The binder covered a surface where helices met a loop on the target, an antitoxin Xre/MbcA/ParS toxin-binding domain-containing protein from an unclassified Acidovorax. The helices offered hydrophobic side chains bordered by glutamates, while the loop offered charged groups and backbone open to hydrogen bonding. All structures and binding effects described here were computed, not measured.

Target sequence, possibly one domain of the protein: MNRHSESPENVPTPSHANADTKLDTAVTERTLLQRDLFLRAAEVFGSEGPMWMAKPHDLLNGKSPKEHATNEAGCSKVRQILNSIEYGGVV

Starting binder, a nanobody numbered sequentially along its chain: EVQLQASGGGLVQAGGSLRLSCAASRSTFPIIRDGWYRQAPGKQRELVASINLKGRLNYPDSVKGRFAISRDNAENTVYLQMNSLKPEDTAVYYCNTRDSNFRDFWGQGTQVTVSS

At the outset, the binder's Pro30, Ile32 and Leu53 gathered around target Phe45, the last two also reaching target Ile85. In CDR2, Asn52 and Lys54 hydrogen-bonded to the target backbone at Glu86 and Glu43, respectively. In CDR3, Ser100 and Asn101 ran along the target's loop, and Phe102 lay against target Leu59, Ile81 and Ile85. This design was the first running best.

## Mutant 1: positions 100 and 101

With serine 100 changed to methionine and asparagine 101 to lysine, predicted binding dropped. In CDR3, Ser100 had touched target Phe45 and bonded through its backbone to His57, while Asn101 had hydrogen-bonded to target Asp58. The mutant could not be placed reliably on the target. Longer side chains may have fitted poorly along the loop, but neither edit could be blamed individually.

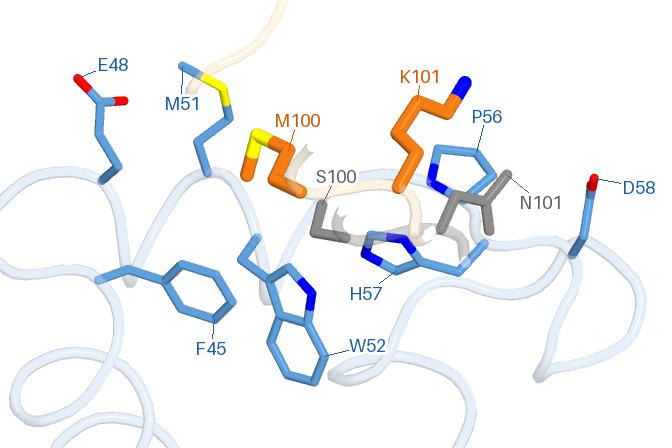
Serine 100 to methionine and asparagine 101 to lysine near target Phe45, His57 and Asp58, with old side chains gray, new ones orange and target residues blue. These views use one predicted model apiece and draw its polar contacts as dashes; the text counts only contacts that most of the models share.

## Mutant 2: position 56

Set against the running best, arginine 56 to isoleucine came out worse in the prediction. In CDR2, Arg56 had rested on target Tyr87, whereas isoleucine kept no lasting contact. Binder Lys54 gained a salt bridge to target Glu86, which did not compensate. Arginine's reach and flat, charged tip probably suited the aromatic ring.

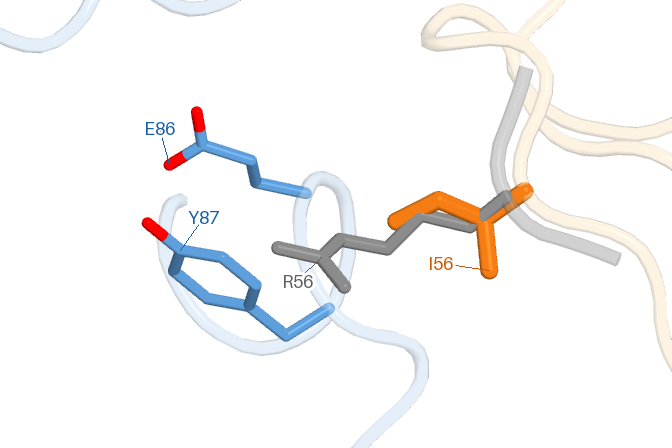
Arginine 56 to isoleucine, with target Glu86 and Tyr87.

## Mutant 3: positions 29, 56 and 102

Changing phenylalanine 29 to aspartate, arginine 56 to asparagine and phenylalanine 102 to isoleucine probably cost much affinity, by the computed result. The original residues had touched, in turn, target Lys55, Tyr87 and the hydrophobic patch of Leu59, Ile81 and Ile85. No dependable bound arrangement emerged, perhaps because contacts in every CDR were disturbed at once.

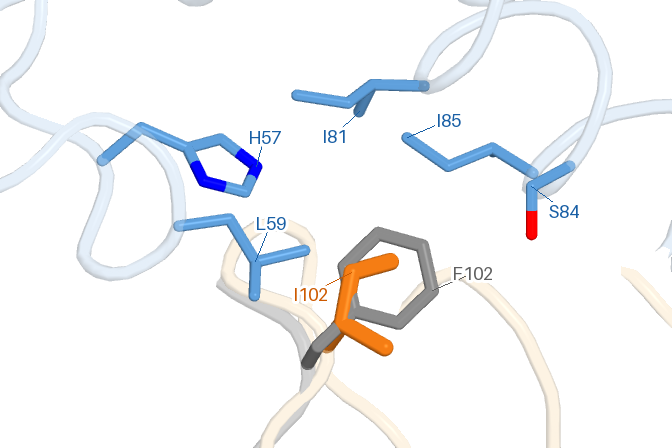
Phenylalanine 102 to isoleucine, with target Leu59, Ile81 and Ile85.

## Mutant 4: positions 56 and 102

Compared with the running best, the binder carrying arginine 56 to lysine and phenylalanine 102 to leucine showed a loss of predicted affinity. Its position on the target was uncertain. Charge and hydrophobicity were conserved, but the flat groups facing target Tyr87 and the Ile85 patch were gone, suggesting that shape mattered at one or both sites.

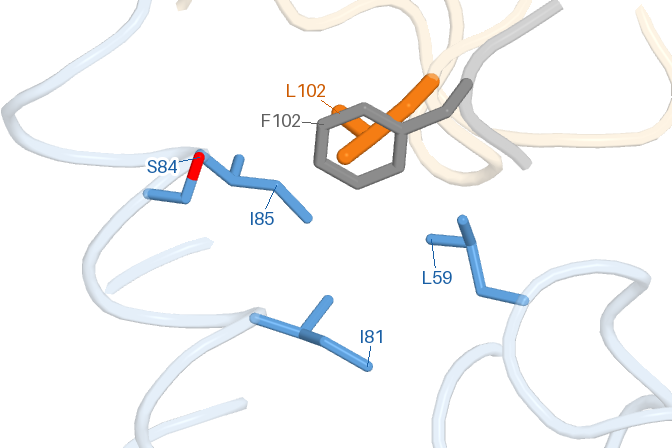
Phenylalanine 102 to leucine, with target Leu59, Ile81, Ser84 and Ile85.

## Mutant 5: position 101

Introducing asparagine 101 to tyrosine lowered the predicted affinity. The ring still touched target His57, but the hydrogen bonds to Asp58 disappeared, and binder Thr28 and Phe29 lost hold of target Lys55. A bulky ring seemed a poor substitute for an amide able to bond with the loop.

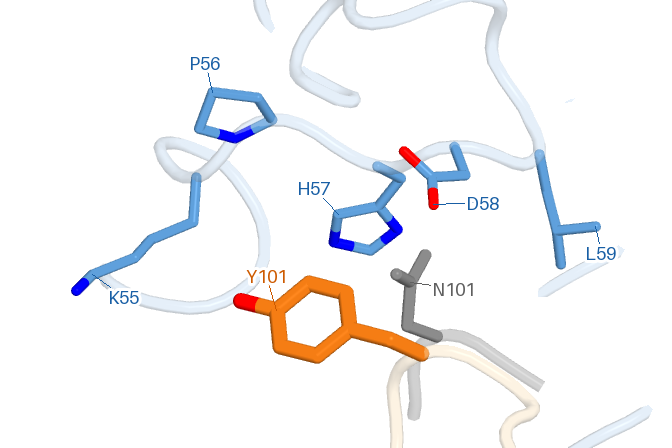
Asparagine 101 to tyrosine, with target Lys55, His57 and Asp58.

## Mutant 6: positions 30 and 53

With proline 30 and leucine 53 both changed to isoleucine, predicted binding rose. In CDR1, Ile30 kept proline's contact with target Phe45 and extended to Glu48. In CDR2, Ile53 retained Phe45 but gave up Val44 and Ile85. Binder Lys54 settled against target Glu86, while binder Phe29 left target Lys55. The branched side chains may have fitted better around Phe45, although their contributions could not be separated. Both edits entered the running best.

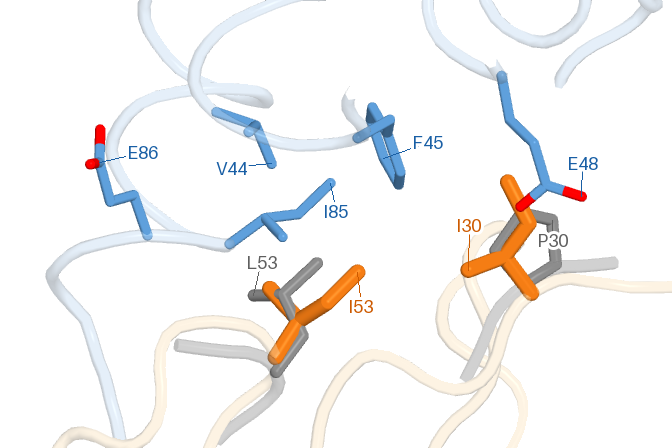
Proline 30 to isoleucine and leucine 53 to isoleucine, with target Val44, Phe45, Glu48 and Ile85.

## Mutant 7: position 101

Asparagine 101 to glutamine was computed to bind less well than the new running best. Asn101 had hydrogen-bonded to target His57 and to both the side chain and backbone of Asp58. The longer amide bonded instead to the backbone of Pro56 and Asp58, and still touched His57. Binder Phe29 and Phe102 gained contacts with target Lys55 and His57, respectively, but in this setting the exchange apparently did not repay the lost side-chain bonds.

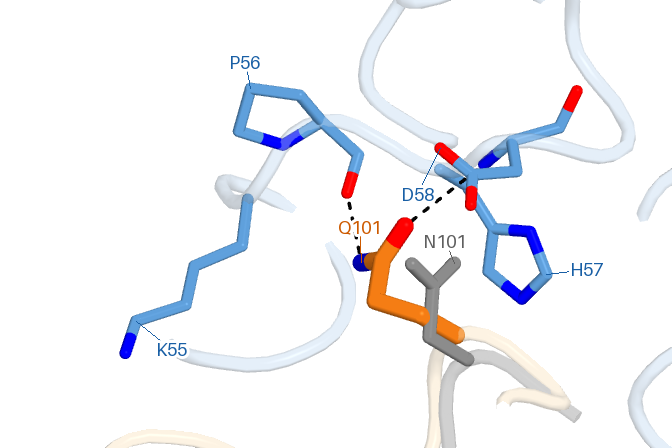
Asparagine 101 to glutamine, with target Pro56, His57 and Asp58.

## Mutant 8: positions 53 and 101

For isoleucine 53 to arginine with asparagine 101 to tyrosine, the prediction was a large loss in affinity. No trustworthy complex was obtained. Tyrosine had already fared poorly alone, and arginine probably added to the damage by putting a charge where isoleucine had covered target Phe45.

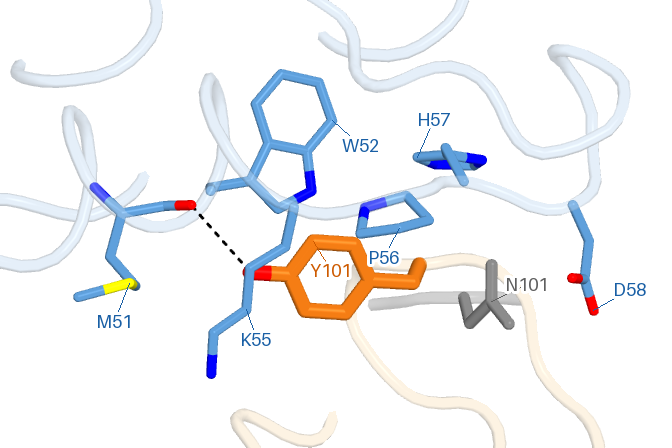
Asparagine 101 to tyrosine, with target Lys55, Pro56, His57 and Asp58.

## Mutant 9: positions 30, 50 and 56

The binder carrying isoleucine 30 to arginine, serine 50 to lysine and arginine 56 to glycine showed a steep fall in modelled affinity, and its placement was unresolved. Ile30 had lain against target Phe45 and Glu48, and Arg56 against Tyr87, while Ser50 in CDR2 had no regular partner. A charge beside Phe45, crowding at position 50 or the loss of Arg56 could each have contributed.

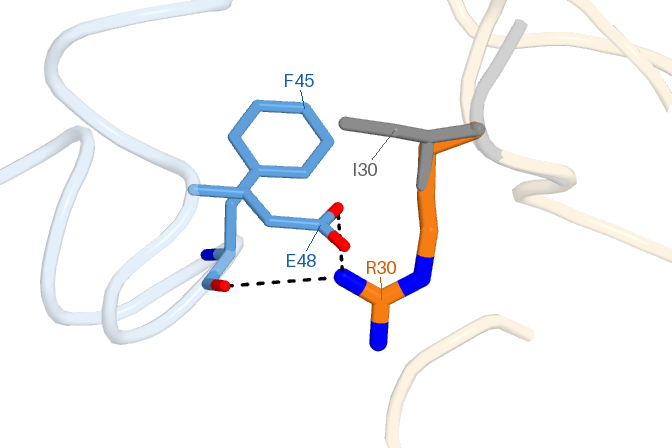
Isoleucine 30 to arginine, with target Phe45 and Glu48.

## Mutant 10: position 53

Introducing isoleucine 53 to glycine sharply lowered the predicted affinity. This edit alone left the binder without a well-defined place on the target. Glycine removed the side chain that had covered target Phe45 and may also have loosened CDR2.

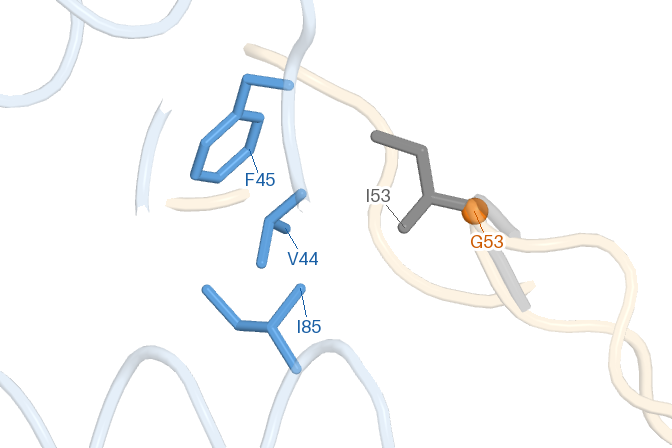
Isoleucine 53 to glycine, with the mutant laid onto the earlier design's pose beside target Val44, Phe45 and Ile85.

## Mutant 11: position 53

Given isoleucine 53 to tryptophan, predicted binding dropped. The indole spread over target Val44, Phe45, Ile85 and Glu86 and hydrogen-bonded to the Val44 backbone. Other contacts appeared too, including a salt bridge from binder Lys54 to target Glu86. However, binder Asn52 lost its bond to the Glu86 backbone, and binder Ser100 left Phe45. The large ring seemed to win its contacts by displacing its neighbors.

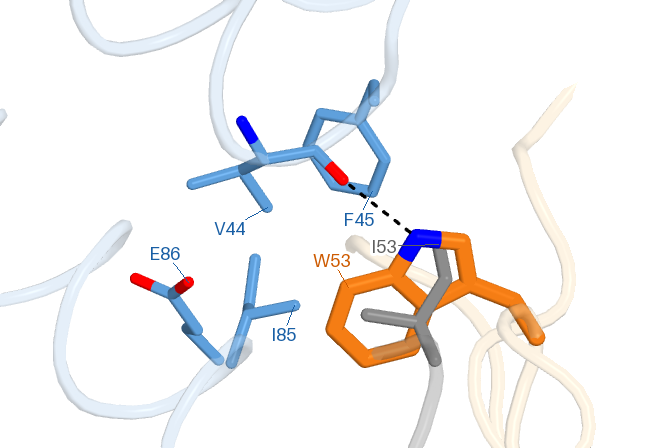
Isoleucine 53 to tryptophan, with target Val44, Phe45, Ile85 and Glu86.

## Mutant 12: position 30

Against the running best, isoleucine 30 to leucine came out about equal in the prediction. Leucine kept the contacts with target Phe45 and Glu48 and added Met51. The site appeared to accept either branching pattern in a hydrophobic side chain of this size. Ile30 was retained.

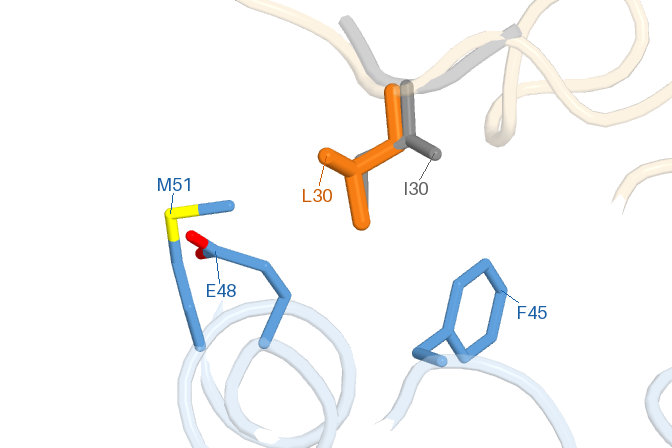
Isoleucine 30 to leucine, with target Phe45, Glu48 and Met51.

## Mutant 13: positions 33, 54 and 56

Arginine 33 to asparagine, lysine 54 to arginine and arginine 56 to asparagine together gave a probable loss in computed affinity. Position 33 in CDR1 held no persistent contact in either form. Arg54 formed a salt bridge with target Glu86, but lacked lysine's bond to the Glu43 backbone and approached the like charge of target Arg40. Asn56 lost target Tyr87 and only grazed Glu86. Either CDR2 edit offered a plausible explanation.

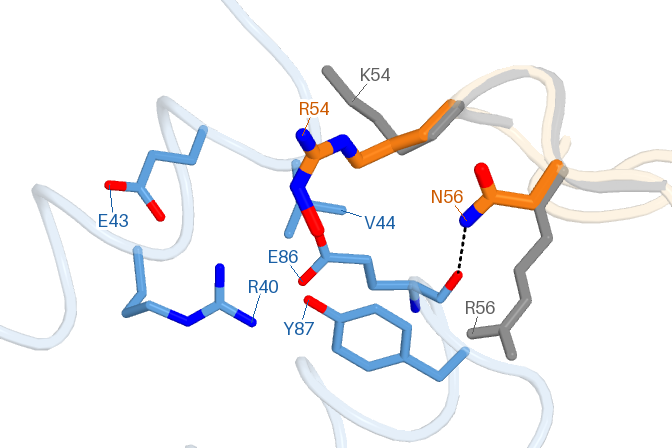
Lysine 54 to arginine and arginine 56 to asparagine, with target Arg40, Glu43, Glu86 and Tyr87.

## Mutant 14: positions 30 and 53

Relative to the running best, the binder carrying isoleucine 30 to threonine and isoleucine 53 to valine lost predicted affinity. Thr30 stayed against target Phe45 and hydrogen-bonded to Glu48, while Val53 only brushed Val44, Phe45 and Ile85. Both side chains were smaller, and the new bond apparently did not offset the thinner hydrophobic cover.

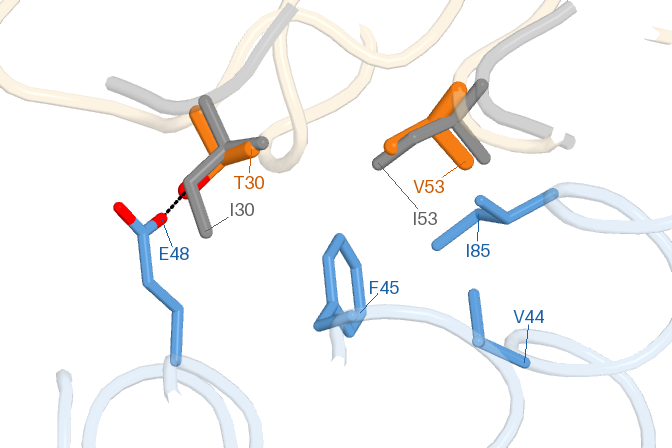
Isoleucine 30 to threonine and isoleucine 53 to valine, with target Val44, Phe45, Glu48 and Ile85.

## Mutant 15: position 100

Introducing serine 100 to aspartate raised the predicted affinity. Aspartate preserved the contact with target Phe45 and the backbone bond to His57, and added a hydrogen bond to Trp52 and a salt bridge to Lys55. A short carboxylate suited this pairing of an indole donor and a positive charge. That probably outweighed the contacts lost between binder Ile32 and target Phe45, Asn101 and the Asp58 side chain, and Phe102 and Ile81. The edit joined the running best.

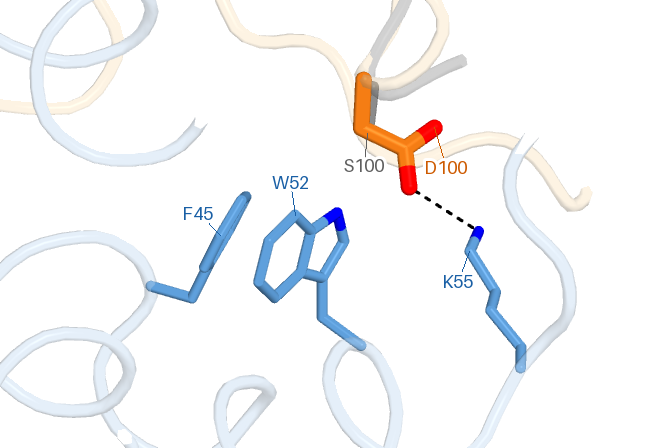
Serine 100 to aspartate, with target Phe45, Trp52 and Lys55.

## Mutant 16: positions 29, 99 and 101

With phenylalanine 29 changed to tyrosine, aspartate 99 to threonine and asparagine 101 to glutamine, predicted binding rose. Positions 29 and 99 had no stable target contact before or after. Gln101 again bonded to the backbone of target Pro56 and Asp58, binder Phe102 regained target Ile81, and binder Arg103 formed a salt bridge with Asp58.

Glutamine had been unfavorable in mutant 7, but asparagine had since lost its bond to the Asp58 side chain, perhaps leaving less to sacrifice. Removing the charge of Asp99 may also have freed Arg103. No edit could be credited alone, and all three were carried forward.

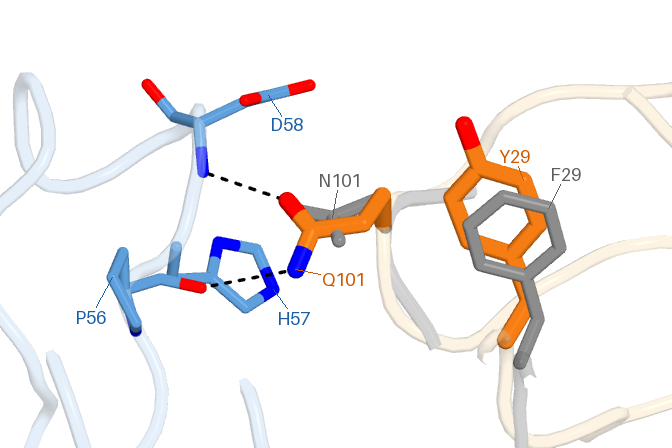
Asparagine 101 to glutamine and phenylalanine 29 to tyrosine, with target Pro56, His57 and Asp58.

## Mutant 17: positions 56, 100 and 102

Arginine 56 to lysine, aspartate 100 to glutamine and phenylalanine 102 to leucine were together computed to bind far worse than the running best. The complex could not be modelled with confidence. Arg56 had by then only skimmed target Glu86 and Tyr87, so the likelier causes were the lost charge opposite target Lys55 and the lost ring, which had spanned target His57, Leu59, Ile81, Ser84, Ile85 and Val91.

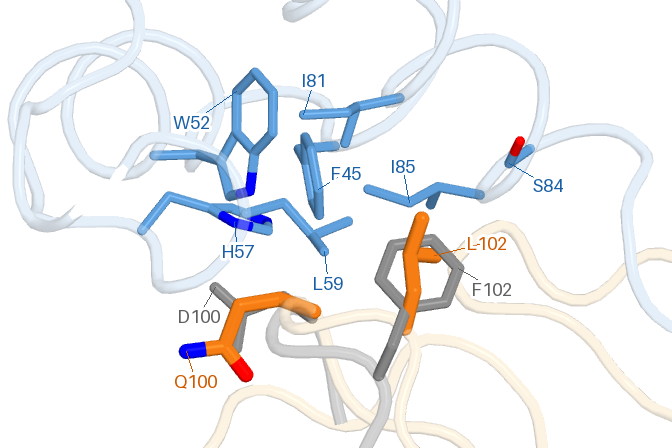
Aspartate 100 to glutamine and phenylalanine 102 to leucine, with target Trp52, His57, Leu59, Ile81 and Ile85.

## The resulting design

Mutant 16 was the best overall, with a confidently modelled interface and far better predicted binding than the start. It differed from the starting binder by Tyr29, Ile30, Ile53, Thr99, Asp100 and Gln101.

Final sequence: EVQLQASGGGLVQAGGSLRLSCAASRSTYIIIRDGWYRQAPGKQRELVASINIKGRLNYPDSVKGRFAISRDNAENTVYLQMNSLKPEDTAVYYCNTRTDQFRDFWGQGTQVTVSS

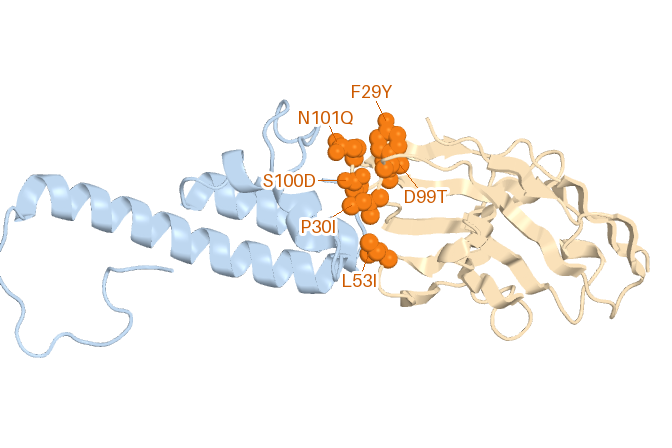
The whole final complex, with the target pale blue, the binder pale orange and side chains differing from the start as orange spheres.

Around target Phe45, the predictions favored medium-sized hydrophobic side chains: isoleucine or leucine at binder position 30 and isoleucine at 53, with Ile32 covering nearby target Ile85. Beside them, binder Asn52 and Lys54 held the target backbone at Glu86 and Glu43.

In CDR3, they favored aspartate at 100, facing target Trp52 and Lys55, and an amide at 101 to bond with the loop, its preferred length apparently depending on the other residues present. Binder Arg103 paired with target Asp58. Phe102 covered the hydrophobic patch, and every mutant replacing it fared worse, although it was never edited alone.

The predictions argued against glycine or tryptophan at 53, tyrosine at 101 and replacing Arg56, despite its faint final contact. Less certainly, since these came only in combinations, they disfavored positive or smaller side chains beside target Phe45 and long neutral ones at 100. Additional contacts were of little predicted value when they came at the expense of existing hydrogen bonds or close hydrophobic fit.